# Mutations in a minibinder designed against Taupapillomavirus protein E6

Target, Taupapillomavirus protein E6: MAAVAPSSIGDLSRFFGKPATDIRLDCIFCGNYLTNADKISFDWKALCVVWRVGVPFGVCTKCCEARAHEDCIKHTSCTLESDGVEAFTGKHLSLVPVRCRWCLGLLTCAEKEFSRLRRDPLFLVRKCWRGTCSACLCKQE

Starting binder, 85 residues: MKLYYEFLEYYAELKEFFKKFKDLEEIDDDEADEYIFMMAFFKEAIEFLEELIKRDDVSEEEKEEAREILKEIKELFEEFLKENQ

Modelled complex:
Amino acid sequence: MAAVAPSSIGDLSRFFGKPATDIRLDCIFCGNYLTNADKISFDWKALCVVWRVGVPFGVCTKCCEARAHEDCIKHTSCTLESDGVEAFTGKHLSLVPVRCRWCLGLLTCAEKEFSRLRRDPLFLVRKCWRGTCSACLCKQE
Amino acid sequence: MKLYYEFLEYYAELKEFFKKFKDLEEIDDDEADEYIFMMAFFKEAIEFLEELIKRDDVSEEEKEEAREILKEIKELFEEFLKENQ
Repeated sequence: MAAVAPSSIGDLSRFFGKPATDIRLDCIFCGNYLTNADKISFDWKALCVVWRVGVPFGVCTKCCEARAHEDCIKHTSCTLESDGVEAFTGKHLSLVPVRCRWCLGLLTCAEKEFSRLRRDPLFLVRKCWRGTCSACLCKQE
Repeated sequence: MKLYYEFLEYYAELKEFFKKFKDLEEIDDDEADEYIFMMAFFKEAIEFLEELIKRDDVSEEEKEEAREILKEIKELFEEFLKENQ
């Protein structure tokens, strides 16, 4: 069932019958091949392969971070603290997906709880909430 | 029902997204951003519904509703990926 809709590099590996290290995938932004570290990062962030005219593309880590930052600057429609996000969505924060504004990684439940305790701004970017993951806290300065 | 009304908006957005990106031969950086970020959003919505079905604090009626919604979203998602493959 998952193989019918290949959206991760793991899915591509199963679809083509090759290990992920043998999957040659271009970054949609810079055109360079994804390194094995890029592939691991891509799937860890639960990002989706971009299919263009039957050709799959990924996003390298460097471009992912650059595009996430710019996208946050360009497309933020509102900024709220965690309690505000819960009021806005009608959902408990544990049920609201939040990605890092710097690296696009999904915040864990613990990271969302820390955002609440720190009273971090959460940004509504397009249709998704952005916060700051633990690894990127140093960038909030 | 609350879940049903959320699904109607979600489904409409998904269809508009797929319509925009159907048959594109070239996409610019802003379009690539939108594709990446919105596909991630839809994948997260699928995972949310899958988790909802497993929760002990969710009624069987809501779970059945979530199963129906999930089936429809997955079929649409799979059709889109098949068309672009």

The binder meets the target mainly through the second of its three helices. This helix lies across a nonpolar patch (target Ile28, Phe29, Val50 and Val59) and a neighbouring surface where target Leu104 sits among charged residues, including Arg67, Asp71, Arg99 and Arg126. All structures and binding effects here are computed rather than measured, and may be mistaken.

## L3Q

With L3Q, binding is expected to stay level with the running best, initially the starting design. Neither leucine nor glutamine at this binder loop position keeps contact with the target. Binder Glu13 stops resting against target Lys127, at no evident cost. The mutation is not kept.

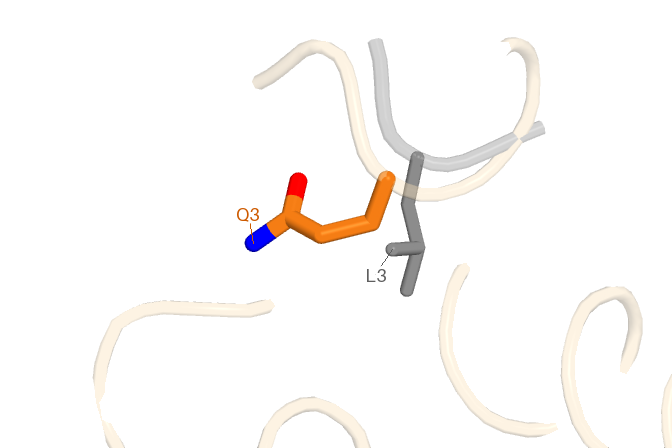
L3Q, with no target residue near enough to draw; close-ups show the old side chain in gray, the new in orange and target residues in blue. Only one of the repeated predictions is pictured each time, with dashes for its possible hydrogen bonds; the text follows the consensus of the predictions, so the two can differ.

## F37Y

The calculations indicate that F37Y is roughly neutral toward complex formation. Binder Phe37, in helix 2, lies against target Asp71, Leu104 and Arg126; tyrosine keeps all three and also reaches Arg130. Binder Asp30 gains polar bonds to target His75 and Arg126 but approaches the like-charged Asp71, so gains and costs may cancel. Phe37 stays.

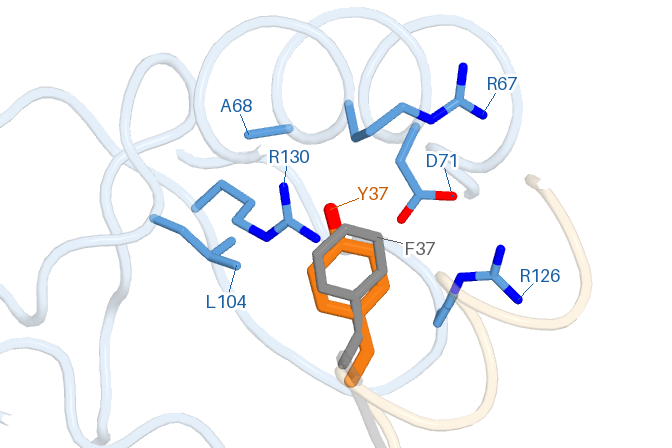
F37Y beside target Asp71, Leu104, Arg126 and Arg130.

## E13N, A40R and L81M

Together, E13N, A40R and L81M likely worsen binding. The mutant cannot be placed reliably, so its contacts are unknown. Asparagine removes the charge that pairs binder Glu13 with target Lys127, and methionine alters the contact of binder Leu81 with target Ala5. Binder Ala40 only grazes target Ala46, Cys48 and Arg99, where an arginine might crowd the interface or repel Arg99. No single cause is isolated, and all three are dropped.

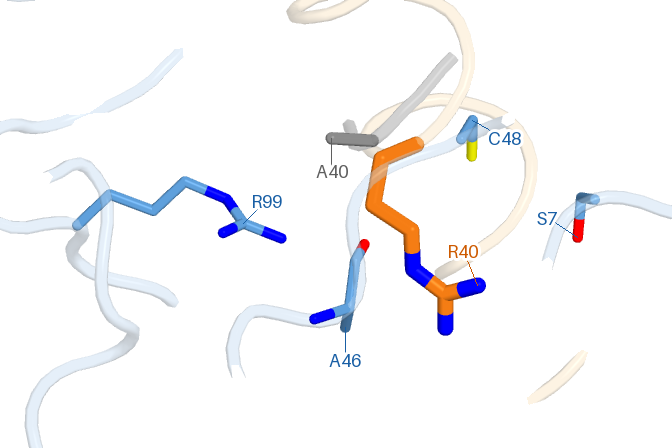
A40R near target Ala46, Cys48 and Arg99.

## I36E

I36E is predicted to weaken binding greatly. Binder Ile36, in helix 2, nestles among target Phe29, Val50 and Val59, and with glutamate no dependable arrangement of the complex emerges. The probable reason is that a carboxylate in this nonpolar patch must shed water without finding a compensating partner. Ile36 is retained.

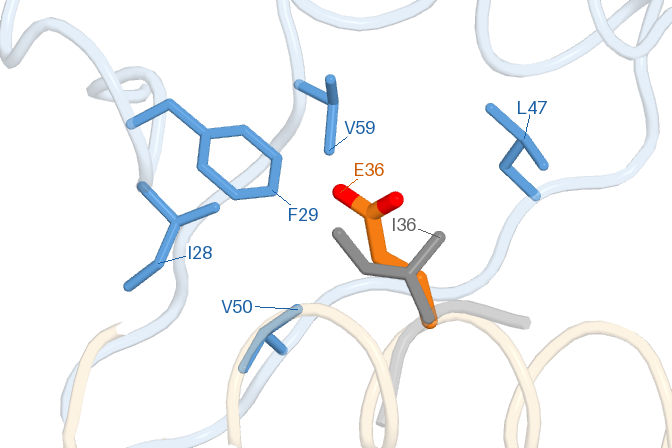
I36E, with the mutant overlaid on the earlier pose, near target Phe29, Val50 and Val59.

## Y35M

The modelled effect of Y35M on binding is neutral. Binder Tyr35, in helix 2, leans on target Val50 and hydrogen-bonds to the Trp51 backbone. Methionine preserves only the Val50 contact. Elsewhere, the binder Leu24 backbone gains a hydrogen bond to target Arg52, while binder Ile36 leaves target Phe29. The tyrosine's hydrogen bond thus seems dispensable or replaceable, but the running best is unchanged.

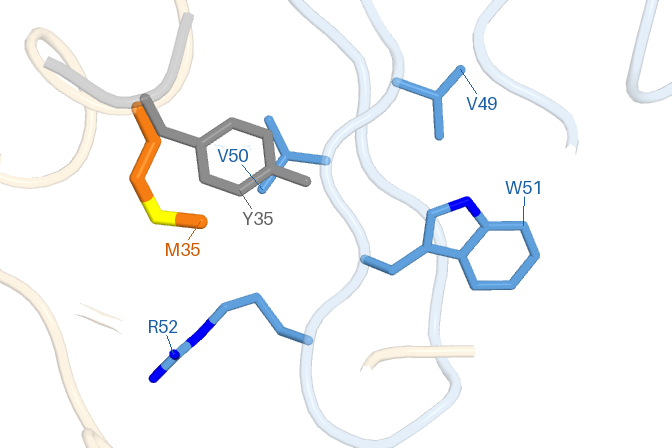
Y35M beside target Val50, Trp51 and Arg52.

## R55K

Once R55K is introduced, expected binding remains level with the running best. The exchange conserves positive charge in a binder loop, and neither side chain engages the target consistently in this design. Arg55 stays.

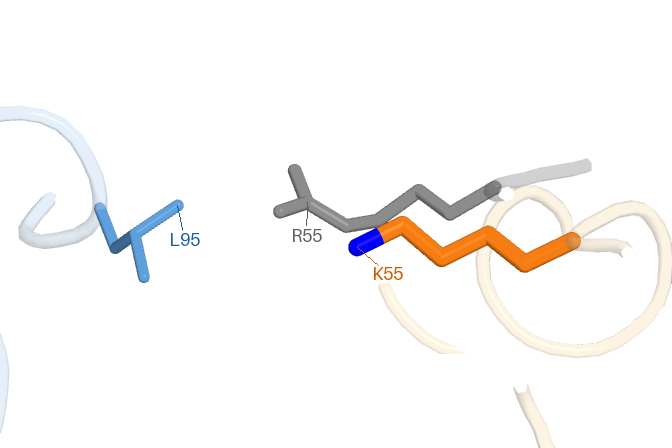
R55K near target Leu95.

## E34R, F37M and L81E

The calculations indicate that E34R, F37M and L81E jointly disfavor complex formation. Binder position 34 only brushes target Arg126 with either charge. Met37 keeps the Phe37 contacts with target Leu104 and Arg126 but trades Asp71 for Cys128. Glu81 keeps target Ala5, bonds to its backbone and adds Val4. Despite other new contacts, binder Asp30 loses its salt bridge to target Lys74. That loss, or removal of the ring at 37, could contribute, but the effects cannot be separated. The mutant is set aside.

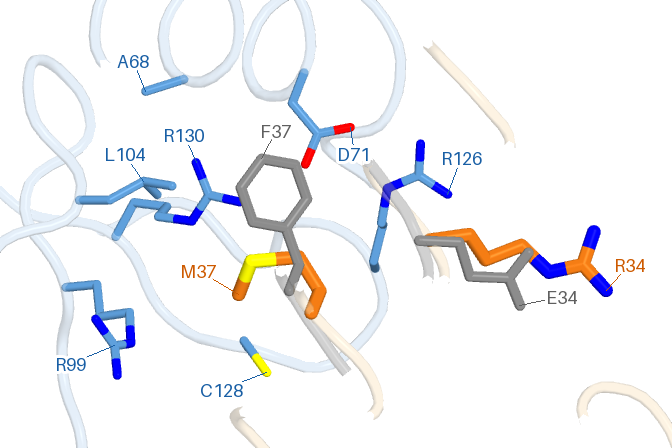
F37M and E34R near target Asp71, Leu104, Arg126 and Cys128.

## D33P, E78M and Q85L

The combination of D33P, E78M and Q85L likely makes binding much worse, and yields no trustworthy complex. Binder Asp33 normally touches target Phe29 and pairs with Arg67; proline removes that charge and may distort helix 2. Binder Glu78 has only glancing contact with target Val4 and Ala5, while the terminal Gln85 rests on target Pro6 and Trp51. Proline is the natural suspect, although it is not tested alone. None is kept.

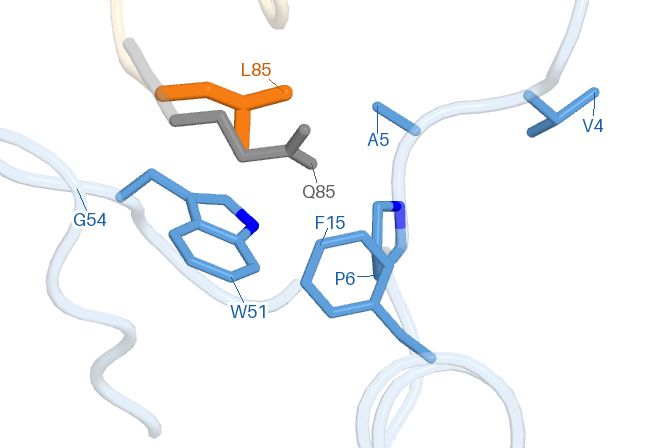
Q85L near target Pro6 and Trp51.

## E44D

E44D is predicted to strengthen binding greatly. Binder Glu44, in helix 2, forms a salt bridge with target Arg99 and touches Leu106. Aspartate keeps the bridge but lies against Pro97 instead. Binder Arg55 now reaches target Leu95, and binder Leu81 reaches target Ser7. Being one methylene shorter, aspartate may let the binder settle closer while holding the same charge pair. This mutant becomes the running best.

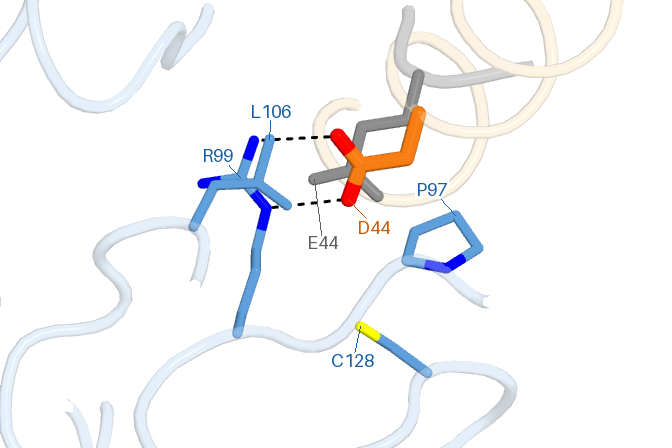
E44D among target Pro97, Arg99 and Leu106.

## Y10W, D29H and E78D

The combined effect of Y10W, D29H and E78D on computed binding is neutral. In helix 1, binder Tyr10 only skims target Lys91, and tryptophan finds no lasting partner. His29 keeps contact with target Phe29, exchanging the salt bridge between binder Asp29 and target Arg67 for a hydrogen bond to the Phe29 backbone, perhaps an even trade. Binder position 78 remains marginal. These mutations are not carried forward.

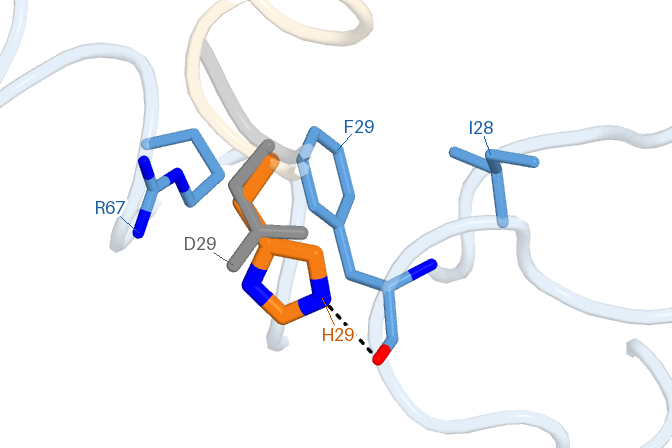
D29H beside target Ile28, Phe29 and Arg67.

## D44W

With D44W, binding is expected to fall far below the running best. Tryptophan touches target Pro97 and Leu106 but cannot replace the salt bridge from binder Asp44 to target Arg99. Binder Phe37 also loses target Arg67 and Ala68, and binder Ala32 loses target Ile28, suggesting that the bulky ring shifts helix 2. Both charge and small size appear to matter here, and Asp44 remains.

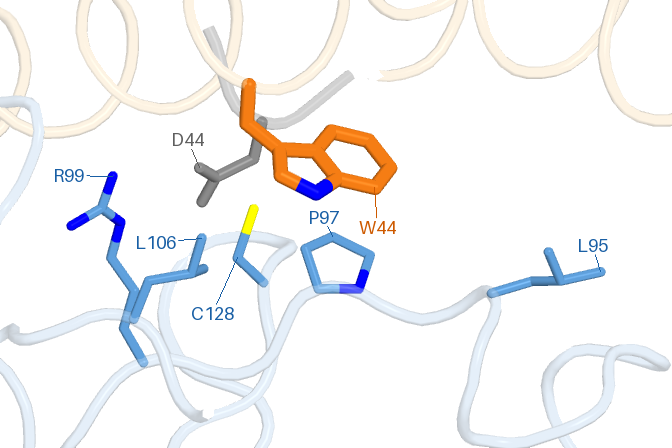
D44W among target Pro97, Arg99 and Leu106.

## F42M

The calculations indicate that F42M favors complex formation. Neither residue at this helix 2 position holds a contact with the target, so the effect is presumably indirect, perhaps through repacking within the binder. Binder Tyr10 gains target Arg126, and binder Phe21 gains target Val50 and Arg52, while the salt bridges from binder Glu6 and Glu13 to target Lys91 and Lys127 disappear. Met42 joins Asp44 in the running best.

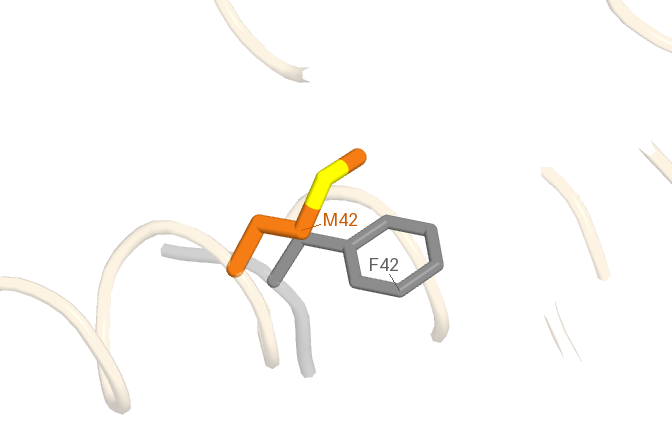
F42M, with no target residue close enough to appear.

## Y10I

Y10I likely worsens binding. Binder Tyr10 now lies along target Arg126 and Lys127, whereas the shorter, branched isoleucine reaches neither. Binder Phe21 also leaves target Val50 and Arg52, although the Glu6 and Glu13 salt bridges return. An aromatic ring may be needed to span the gap in this arrangement. Tyr10 is kept.

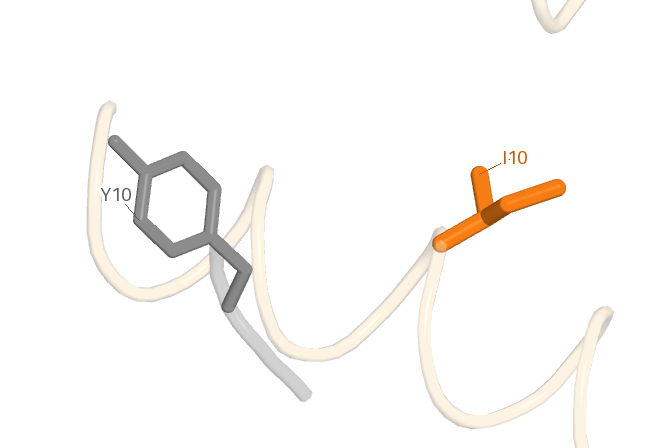
Y10I, with the old binder overlaid on the new pose and no target residue within drawing range.

## F37Y with Met42 and Asp44

In this background, F37Y is predicted to weaken binding. Tyrosine keeps the contacts of binder Phe37 with target Asp71 and Leu104 and adds a hydrogen bond to the Arg67 backbone, but binder Tyr10 loses target Arg126. Since the same mutation is neutral in the starting design, the cost of accommodating the hydroxyl seems to depend on how the binder sits. Phe37 stays.

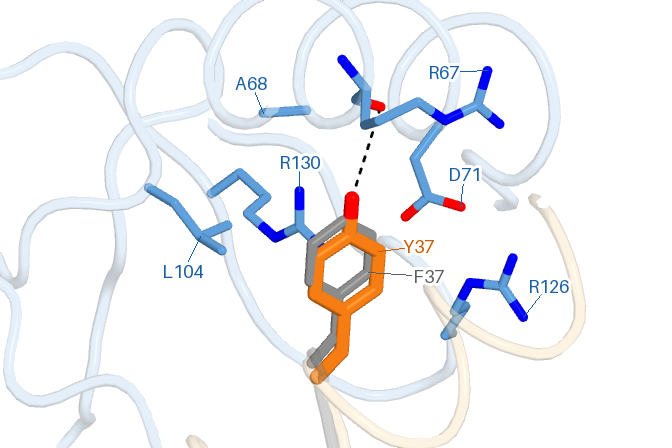
F37Y near target Arg67, Asp71 and Leu104.

## K2S, F21H and F37Y

The joint effect of K2S, F21H and F37Y on modelled binding is negative. Serine forfeits the hydrogen bond from binder Lys2 to the target Phe88 backbone, and histidine loses the contacts of binder Phe21 with target Val50 and Arg52. Tyr37 again bonds to the target Arg67 backbone, and binder Tyr10 again leaves target Arg126. F37Y is unfavorable alone in this background, so the other two need not be responsible. All three are discarded.

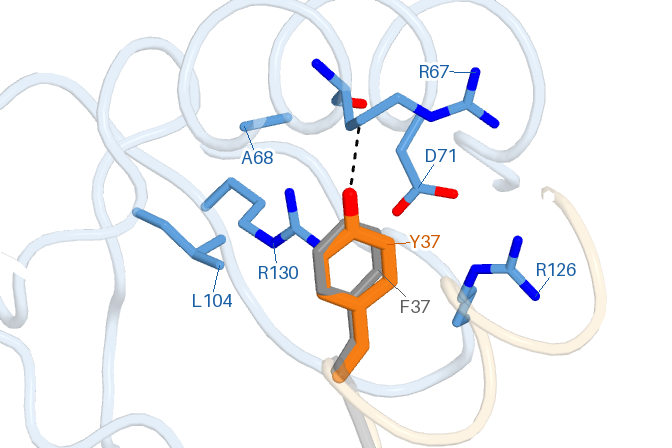
F37Y beside target Arg67, Asp71, Leu104 and Arg126.

## Y4S, Y10F and F21V

With Y4S, Y10F and F21V together, binding is expected to increase relative to the running best. Binder Tyr4 only grazes target Leu95 and Pro97, whereas serine sits against Thr89. Phe10 moves the aromatic contact from target Arg126 and Lys127 to Cys128, and Val21 gives up target Val50 and Arg52. The binder Lys2 backbone now bonds to target Lys91, and binder Glu6 meets target Phe88 and Leu124. The start of the binder apparently seats better, though no single mutation can be credited. All three are kept.

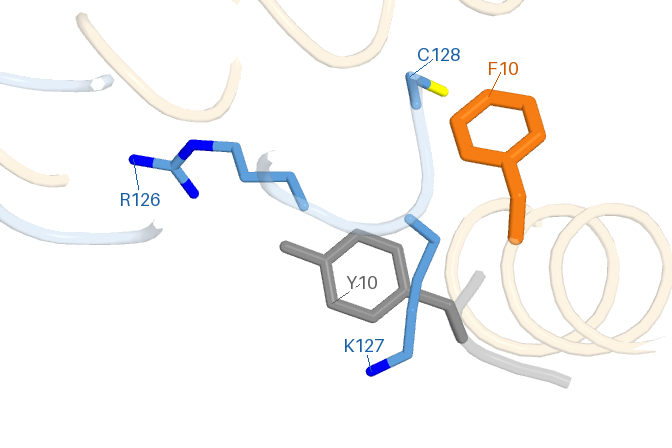
Y10F, with the old binder overlaid on the new pose, near target Arg126, Lys127 and Cys128.

## What the predictions favor

The best design overall carries Y4S, Y10F, F21V, F42M and E44D. It has a confidently modelled interface and is predicted to bind far better than the starting design.

Final binder: MKLSYEFLEFYAELKEFFKKVKDLEEIDDDEADEYIFMMAFMKDAIEFLEELIKRDDVSEEEKEEAREILKEIKELFEEFLKENQ

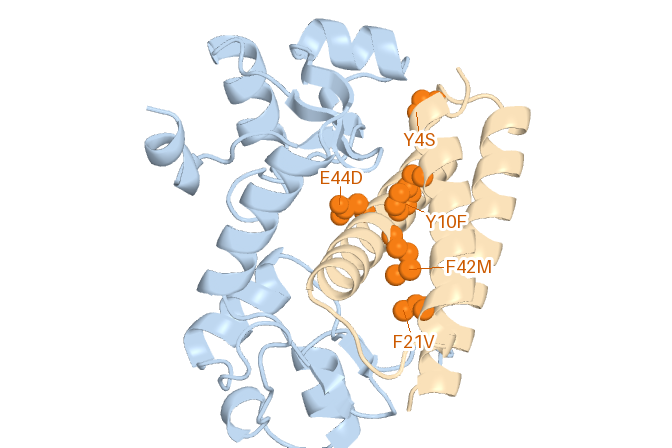
The final complex, with the target pale blue, the binder pale orange and side chains that differ from the start as orange spheres.

The predictions favor an interface carried by binder helix 2, with nonpolar Ile36 against target Val50 and Val59 and a short acid, Asp44, paired with target Arg99. Phenylalanine at binder position 37 suits the surface around target Leu104, where tyrosine is neutral at best. An aromatic residue at binder position 10 and methionine at 42 are also favored, the latter apparently indirectly. Binder Asp30, Asp33 and Glu13 pair with target Lys74, Arg67 and Lys127, although their individual worth is untested.

The predictions argue against a charge like glutamate's at binder position 36, a bulky uncharged residue at 44 and, less certainly, proline within helix 2. Added contacts alone are a poor guide, since even a new hydrogen bond at position 37 accompanies weaker predicted binding.